# Mutating a minibinder against a DUF1491 protein

The target is a DUF1491 domain-containing protein from a Rhodospirillaceae bacterium.

Target sequence: MSDPRLKSILQIQAAVLASSKKGIPTTVVKRGDPDAGIIFVKVFGGTIGCVIFNQLYDFREDRLYWSKLTGDKPVREAEADKLIEKQMGFDEDIWVLEVEDKLLRNPLDPD

Starting binder: SIDDELERRAIDLLEAAFELLEFIEREKARGGISDEEFEELAEIIIKAADKAMDILGEIARRRRQ

This is the structural model for those sequences.
Amino acid sequence: MSDPRLKSILQIQAAVLASSKKGIPTTVVKRGDPDAGIIFVKVFGGTIGCVIFNQLYDFREDRLYWSKLTGDKPVREAEADKLIEKQMGFDEDIWVLEVEDKLLRNPLDPD
Amino acid sequence: SIDDELERRAIDLLEAAFELLEFIEREKARGGISDEEFEELAEIIIKAADKAMDILGEIARRRRQ
Repeated sequence: MSDPRLKSILQIQAAVLASSKKGIPTTVVKRGDPDAGIIFVKVFGGTIGCVIFNQLYDFREDRLYWSKLTGDKPVREAEADKLIEKQMGFDEDIWVLEVEDKLLRNPLDPD
Repeated sequence: SIDDELERRAIDLLEAAFELLEFIEREKARGGISDEEFEELAEIIIKAADKAMDILGEIARRRRQ
């Protein structure tokens, strides 16, 4: 289980390593702040479409947790890209990780 | 293919960087290096891991073309 207090760059590097060793193509398409940049994960599942996972802050529990920016169901890749582009306009320091996985898994969220 | 071999070697480099990080974490824990020495070494190792990630990203882009 990844430690959410780790620097963002270490979380990204670990996820890329783990996914790559499983044969799941994973790449950084936007670099953010290496210490604390919020991480967005775009997962492309082929004909199923895309899901975007994003970190949100829970003020009551004082921790980050994973949410789905795309909502209840996958969206077309063009729609996913538009959502990511909007987020980059709000915060230049975010990380964007792109994953090709038919199971639509978030490599940074523990099994 | 050349891209398959590069991918394999970049994954190996990324894994080696993590093994080095684990090693210096253990050395710091047992007092073998100072906190400052650890931070200096970790920064260098993280940069090497970052270069391995750059190679993986380039290979992924080439395969999509």

All structures and binding outcomes here were predicted by computer, and none was measured experimentally.

## The far end of helix 2

The first variant changed R to T at position 64, in the binder's second helix, where arginine formed salt bridges with the target's E98 and E100. The prediction was a large setback. Threonine made no lasting contact, probably because it lacks the reach and positive charge to engage these glutamates. The starting design remained the template.

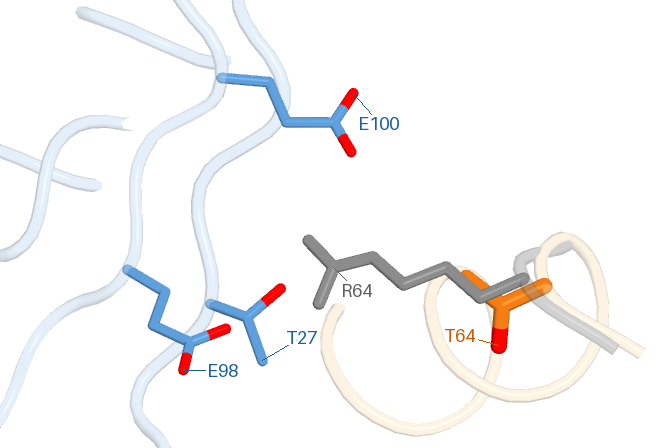
R to T at position 64, with the old side chain gray, the new one orange and target T27, E98 and E100 blue. Each close-up shows one of several predicted models, with close polar atoms joined by dashes; the description keeps to bonds found in a majority of the models.

Next came L to A at position 56, where leucine only grazed the target's V16, S20 and T27. The modelled interface was worse than the template's. Alanine lost these contacts, and the binder's A49 stopped packing against target Q13, suggesting that even a lightly touching leucine helped seat the helix.

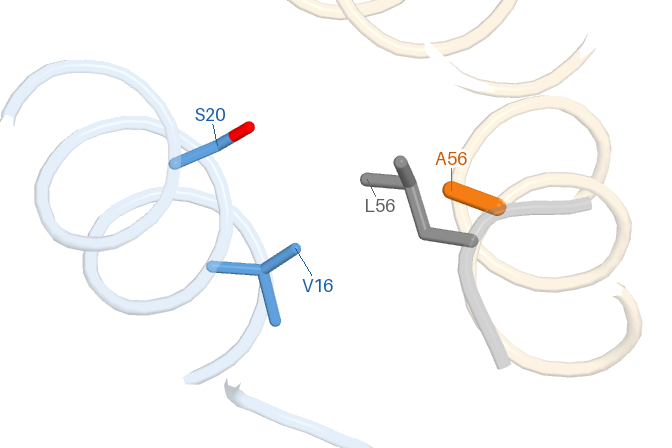
L to A at position 56, beside target V16 and S20.

## Around the target's Q13

One variant paired L to K at position 14 with F to Y at position 18, both in helix 1. Leucine had packed against the target's V16 and L17, and phenylalanine against its Q13, A14 and L17. The predicted binding outlook was strongly negative. No reliable binding arrangement emerged. A charge or a hydroxyl could be costly on this largely nonpolar patch, but the mutations were not tested separately.

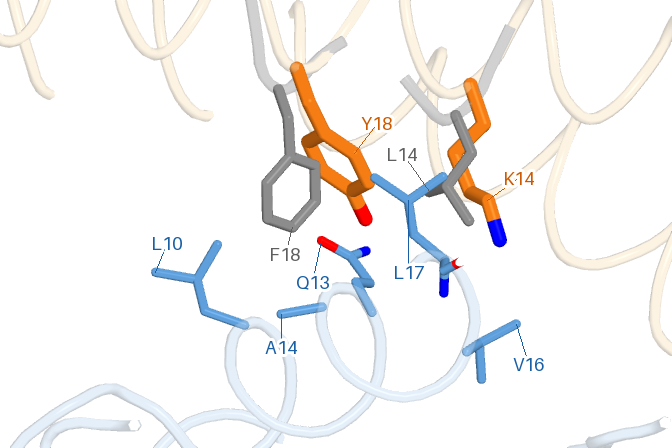
L to K at position 14 and F to Y at position 18, overlaid on the template's pose near target Q13, A14, V16 and L17.

Another combined L to F at position 21, which brushed the target's L10, with A to Q at position 49, which rested against its Q13. This variant was predicted to bind worse. Phenylalanine packed against L10 and glutamine still met Q13, so the contacts did not explain the decline.

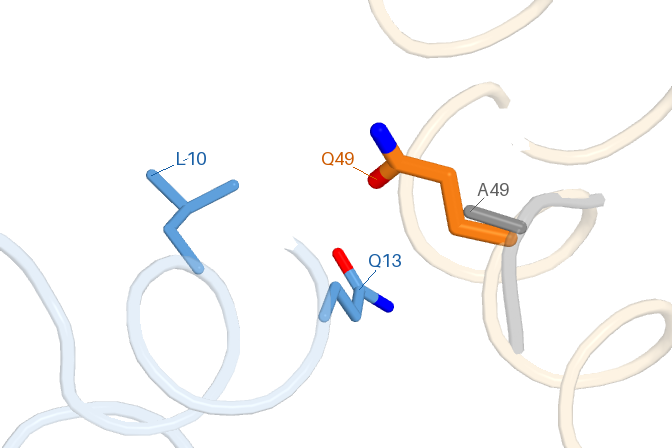
A to Q at position 49, with target L10 and Q13.

A to Y at position 49 then replaced the same alanine facing target Q13, with no accompanying mutation. The variant showed greatly reduced predicted binding. It could not be placed on the target with confidence, plausibly because the aromatic ring had no room.

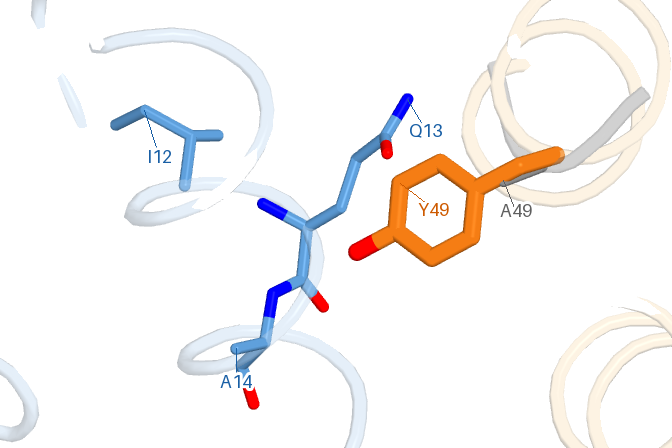
A to Y at position 49, overlaid on the template's pose near target I12, Q13 and A14.

K to R at position 28, a helix 1 site without lasting target contact, was combined with A to G at position 49, opposite target Q13. Predicted binding was better than the template's, and this variant became the new template. R28 stayed clear of the target, G49 only skimmed Q13, and the binder's F18 gained contact with target M1. Removing the methyl group may have eased a tight fit, although neither mutation was isolated.

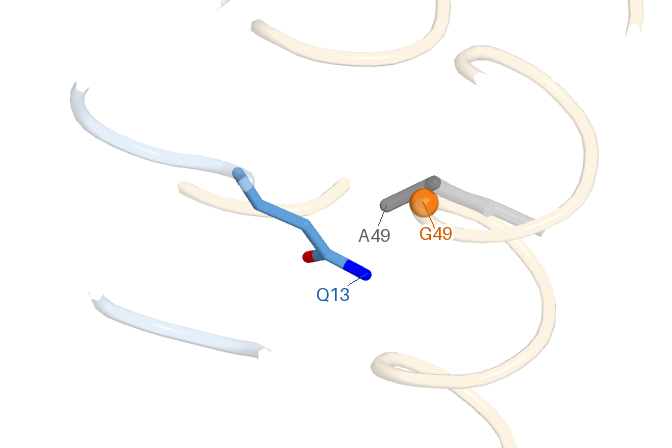
A to G at position 49, facing target Q13.

L to I at position 21 came with D to A at position 50. Leucine had grazed the target's L10, while aspartate packed against its I9 and formed a salt bridge with its R31. The computed result was a setback. Isoleucine lost contact, alanine only brushed target I9, Q13 and R31, and the binder's F18 left target M1. Looser packing at either mutated site could have been responsible.

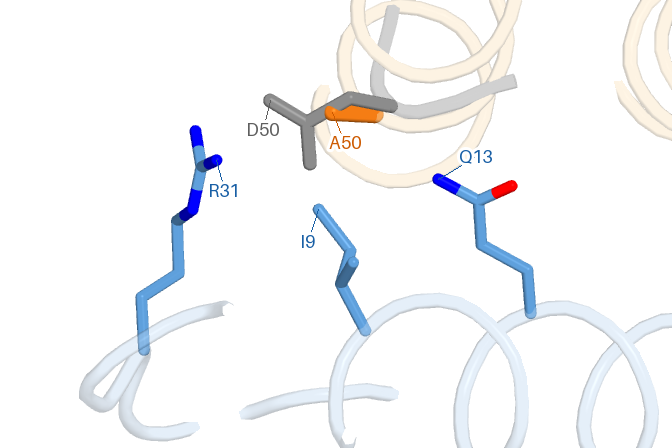
D to A at position 50, near target I9, Q13 and R31.

## The flanks of helix 1 and the middle of helix 2

A to S at position 16 altered a helix 1 residue with no persistent target contact. The predicted interface was about as good as the template's, which was kept. Serine also stayed away from the target. The contact between binder F18 and target M1 disappeared, suggesting that it mattered little.

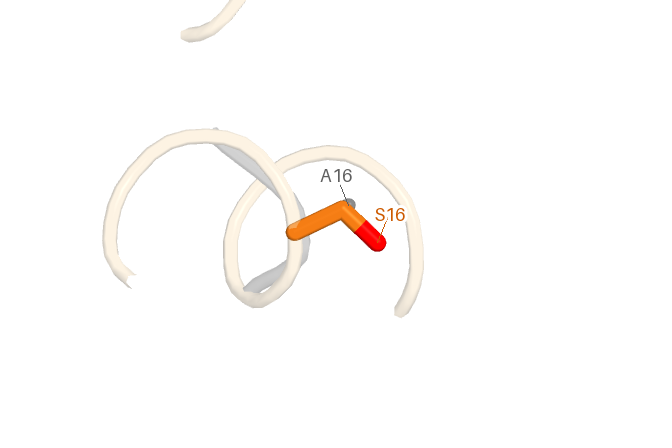
A to S at position 16, with no target residue close enough to draw.

M to Q at position 53 replaced a methionine that packed against the target's I12, Q13 and V16. The predicted binding outlook was negative. Glutamine kept Q13 and V16 but lost I12, and binder F18 again left target M1. A polar amide probably suited these greasy surroundings poorly.

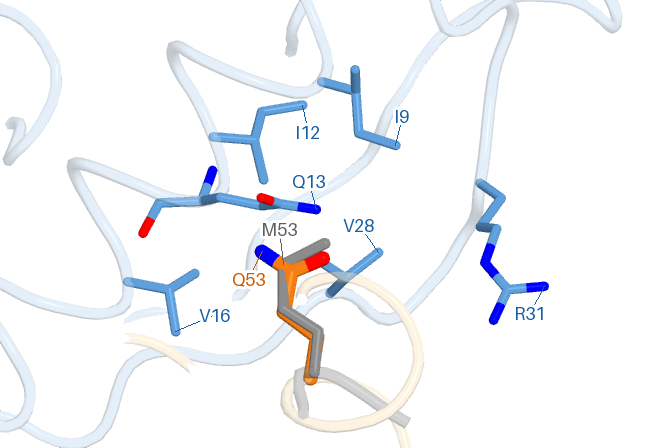
M to Q at position 53, among target residues including I12, Q13 and V16.

E to H at position 15 accompanied D to Y at position 54. Glutamate had packed against target L17 and formed a salt bridge with K21, while aspartate formed one with target R31. The variant was predicted to bind about as well, and the template stayed. Histidine kept only L17, whereas tyrosine packed against R31 and hydrogen-bonded to it, perhaps offsetting the lost charge pairs. Binder F18 and M53 also lost target M1 and I12, respectively.

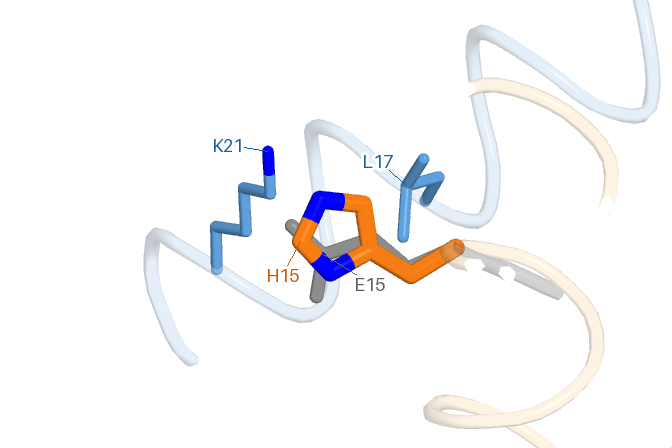
E to H at position 15, beside target L17 and K21.

E to A at position 25 removed a helix 1 charge that had no steady partner on the target. The variant showed essentially unchanged predicted binding and was not adopted. Alanine likewise made no lasting contact, and binder F18 again left target M1 without apparent cost.

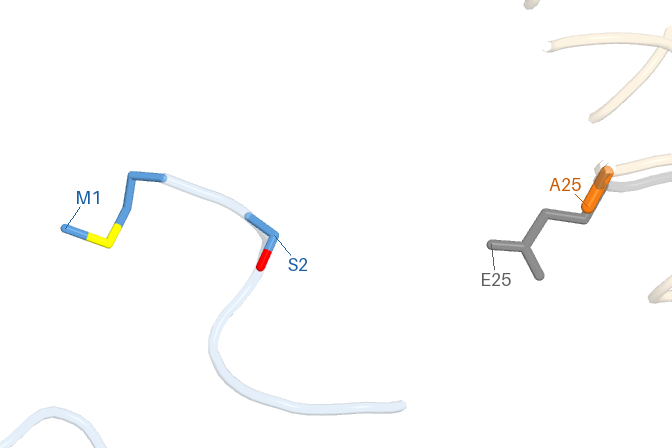
E to A at position 25, near target M1 and S2.

M to V at position 53 revisited the methionine lying against target I12, Q13 and V16. Modelled binding was better than the template's, so the mutation was carried forward. Valine kept Q13 and V16, and the binder's L56 now packed against target V16 and S20, although F18 lost target M1. Valine gave up I12 just as glutamine had, so its advantage probably came from a compact, nonpolar shape that let the helix settle.

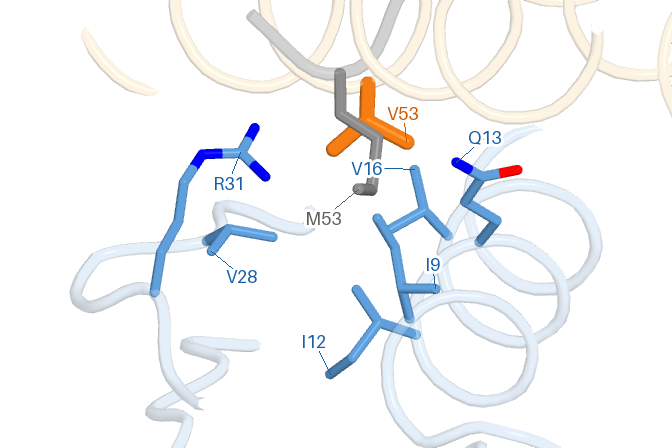
M to V at position 53, among target residues including I12, Q13 and V16.

D to E at position 54 was paired with L to F at position 56. Aspartate had formed the salt bridge to target R31, and leucine lay against target V16 and S20. The prediction was a large setback. Glutamate lost its partner, while phenylalanine retained leucine's contacts. Elsewhere, binder L14 lost target V16, binder R64 lost target E98, and binder E39 gained a salt bridge to target K7. These scattered changes suggested a shifted binder, possibly displaced by the ring, but either mutation could have contributed.

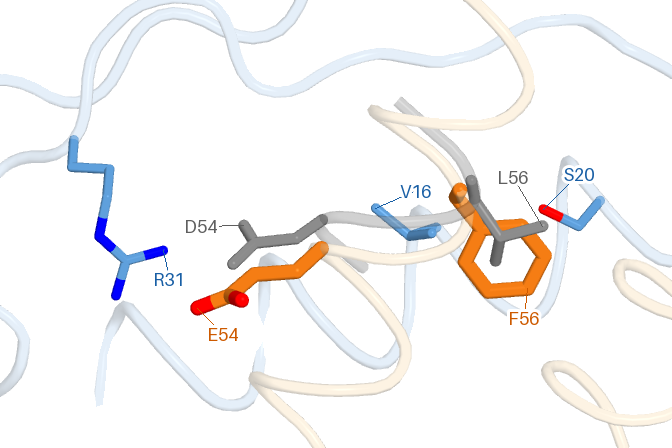
D to E at position 54 and L to F at position 56, with target V16, S20 and R31.

D to E at position 50 lengthened the other acid paired with target R31. The computed interface was roughly equal to the template's, which was retained. Glutamate traded the salt bridge for packing against target I9, and binder R64 gained contact with target F44. This particular salt bridge therefore appeared replaceable.

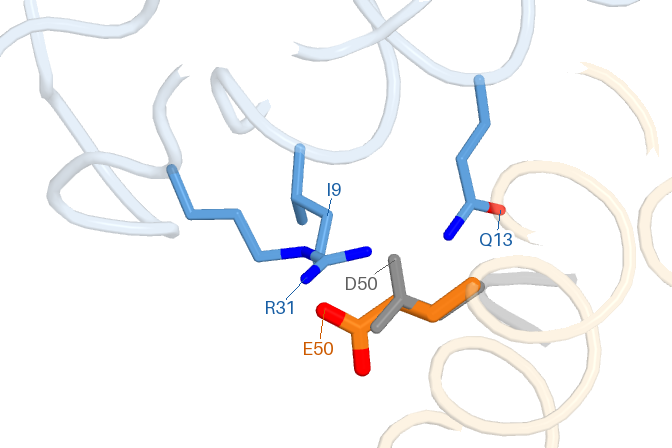
D to E at position 50, near target I9, Q13 and R31.

## The helix ends and position 49

A to V at position 60, late in helix 2, enlarged a residue resting against P25 in a target loop. The predicted binding outlook was positive, and the variant became the template. Valine touched both P25 and T27 on the adjoining target strand, its extra methyl groups probably filling spare room.

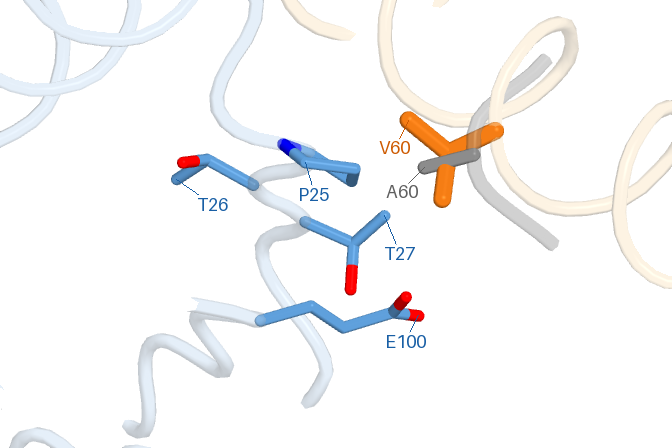
A to V at position 60, beside target P25, T26, T27 and E100.

E to N at position 7, early in helix 1, changed a residue with no sustained target contact. The variant was expected to bind about as well and was not kept. Asparagine also made no contact, consistent with a site outside the interface.

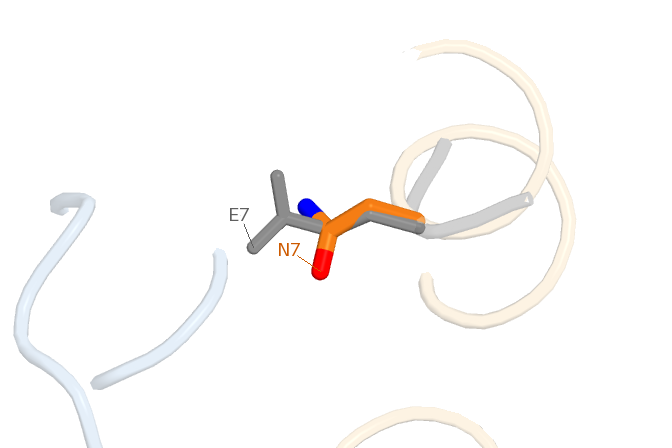
E to N at position 7, with no target residue close enough to draw.

G to R at position 49 replaced the glycine that skimmed target Q13. The variant showed sharply reduced predicted binding. Arginine packed against Q13 and hydrogen-bonded to it, and binder V53 reached target V28. However, binder L14 lost Q13, and binder L56 lost target V16 and S20. The long side chain probably propped the surfaces apart, costing more than its hydrogen bond repaid.

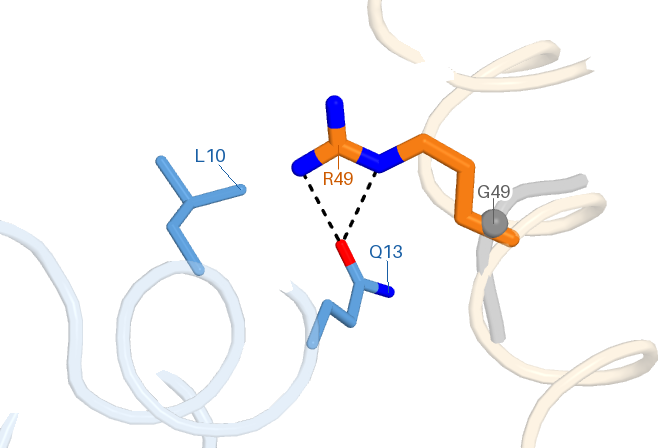
G to R at position 49, with target L10 and Q13.

## The whole interface

The best design carried K to R at position 28, A to G at position 49, M to V at position 53 and A to V at position 60. It was predicted to bind far better than the starting design, with a confidently modelled interface.

Final binder: SIDDELERRAIDLLEAAFELLEFIERERARGGISDEEFEELAEIIIKAGDKAVDILGEIVRRRRQ

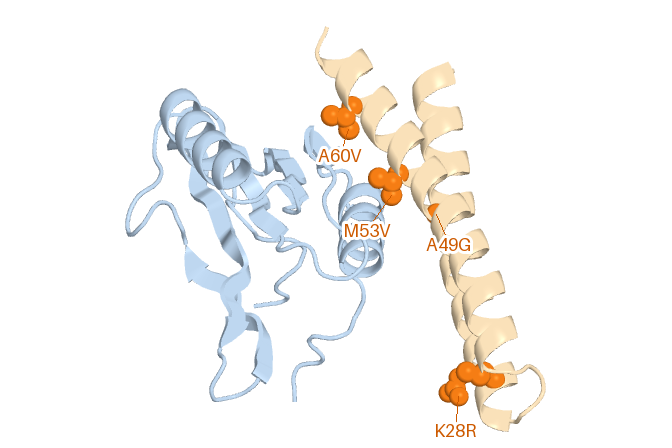
The final complex, with the target pale blue, the binder pale orange and the mutated side chains as orange spheres.

The predictions favored a close, mostly nonpolar fit along the target helix spanning I9 to K21. The binder's I11, L14, F18 and I46 covered this surface, with I46 also making a backbone hydrogen bond to target Q13. Helix 2 did best with minimal bulk at position 49, compact valines at 53 and 60, and leucine at 56.

Among the charged binder residues, R64, facing target E98 and E100, had the clearest support. E15 paired with target K21, and D50 and D54 with target R31, but each could be replaced in some variant with little predicted change. Binder positions 7, 16 and 25 tolerated the mutations tried.

The predictions argued against large side chains at position 49, a polar one at 53, and shortening 56 or 64. Adding polarity at 14 and 18 together, or enlarging 54 and 56 together, was also strongly disfavored.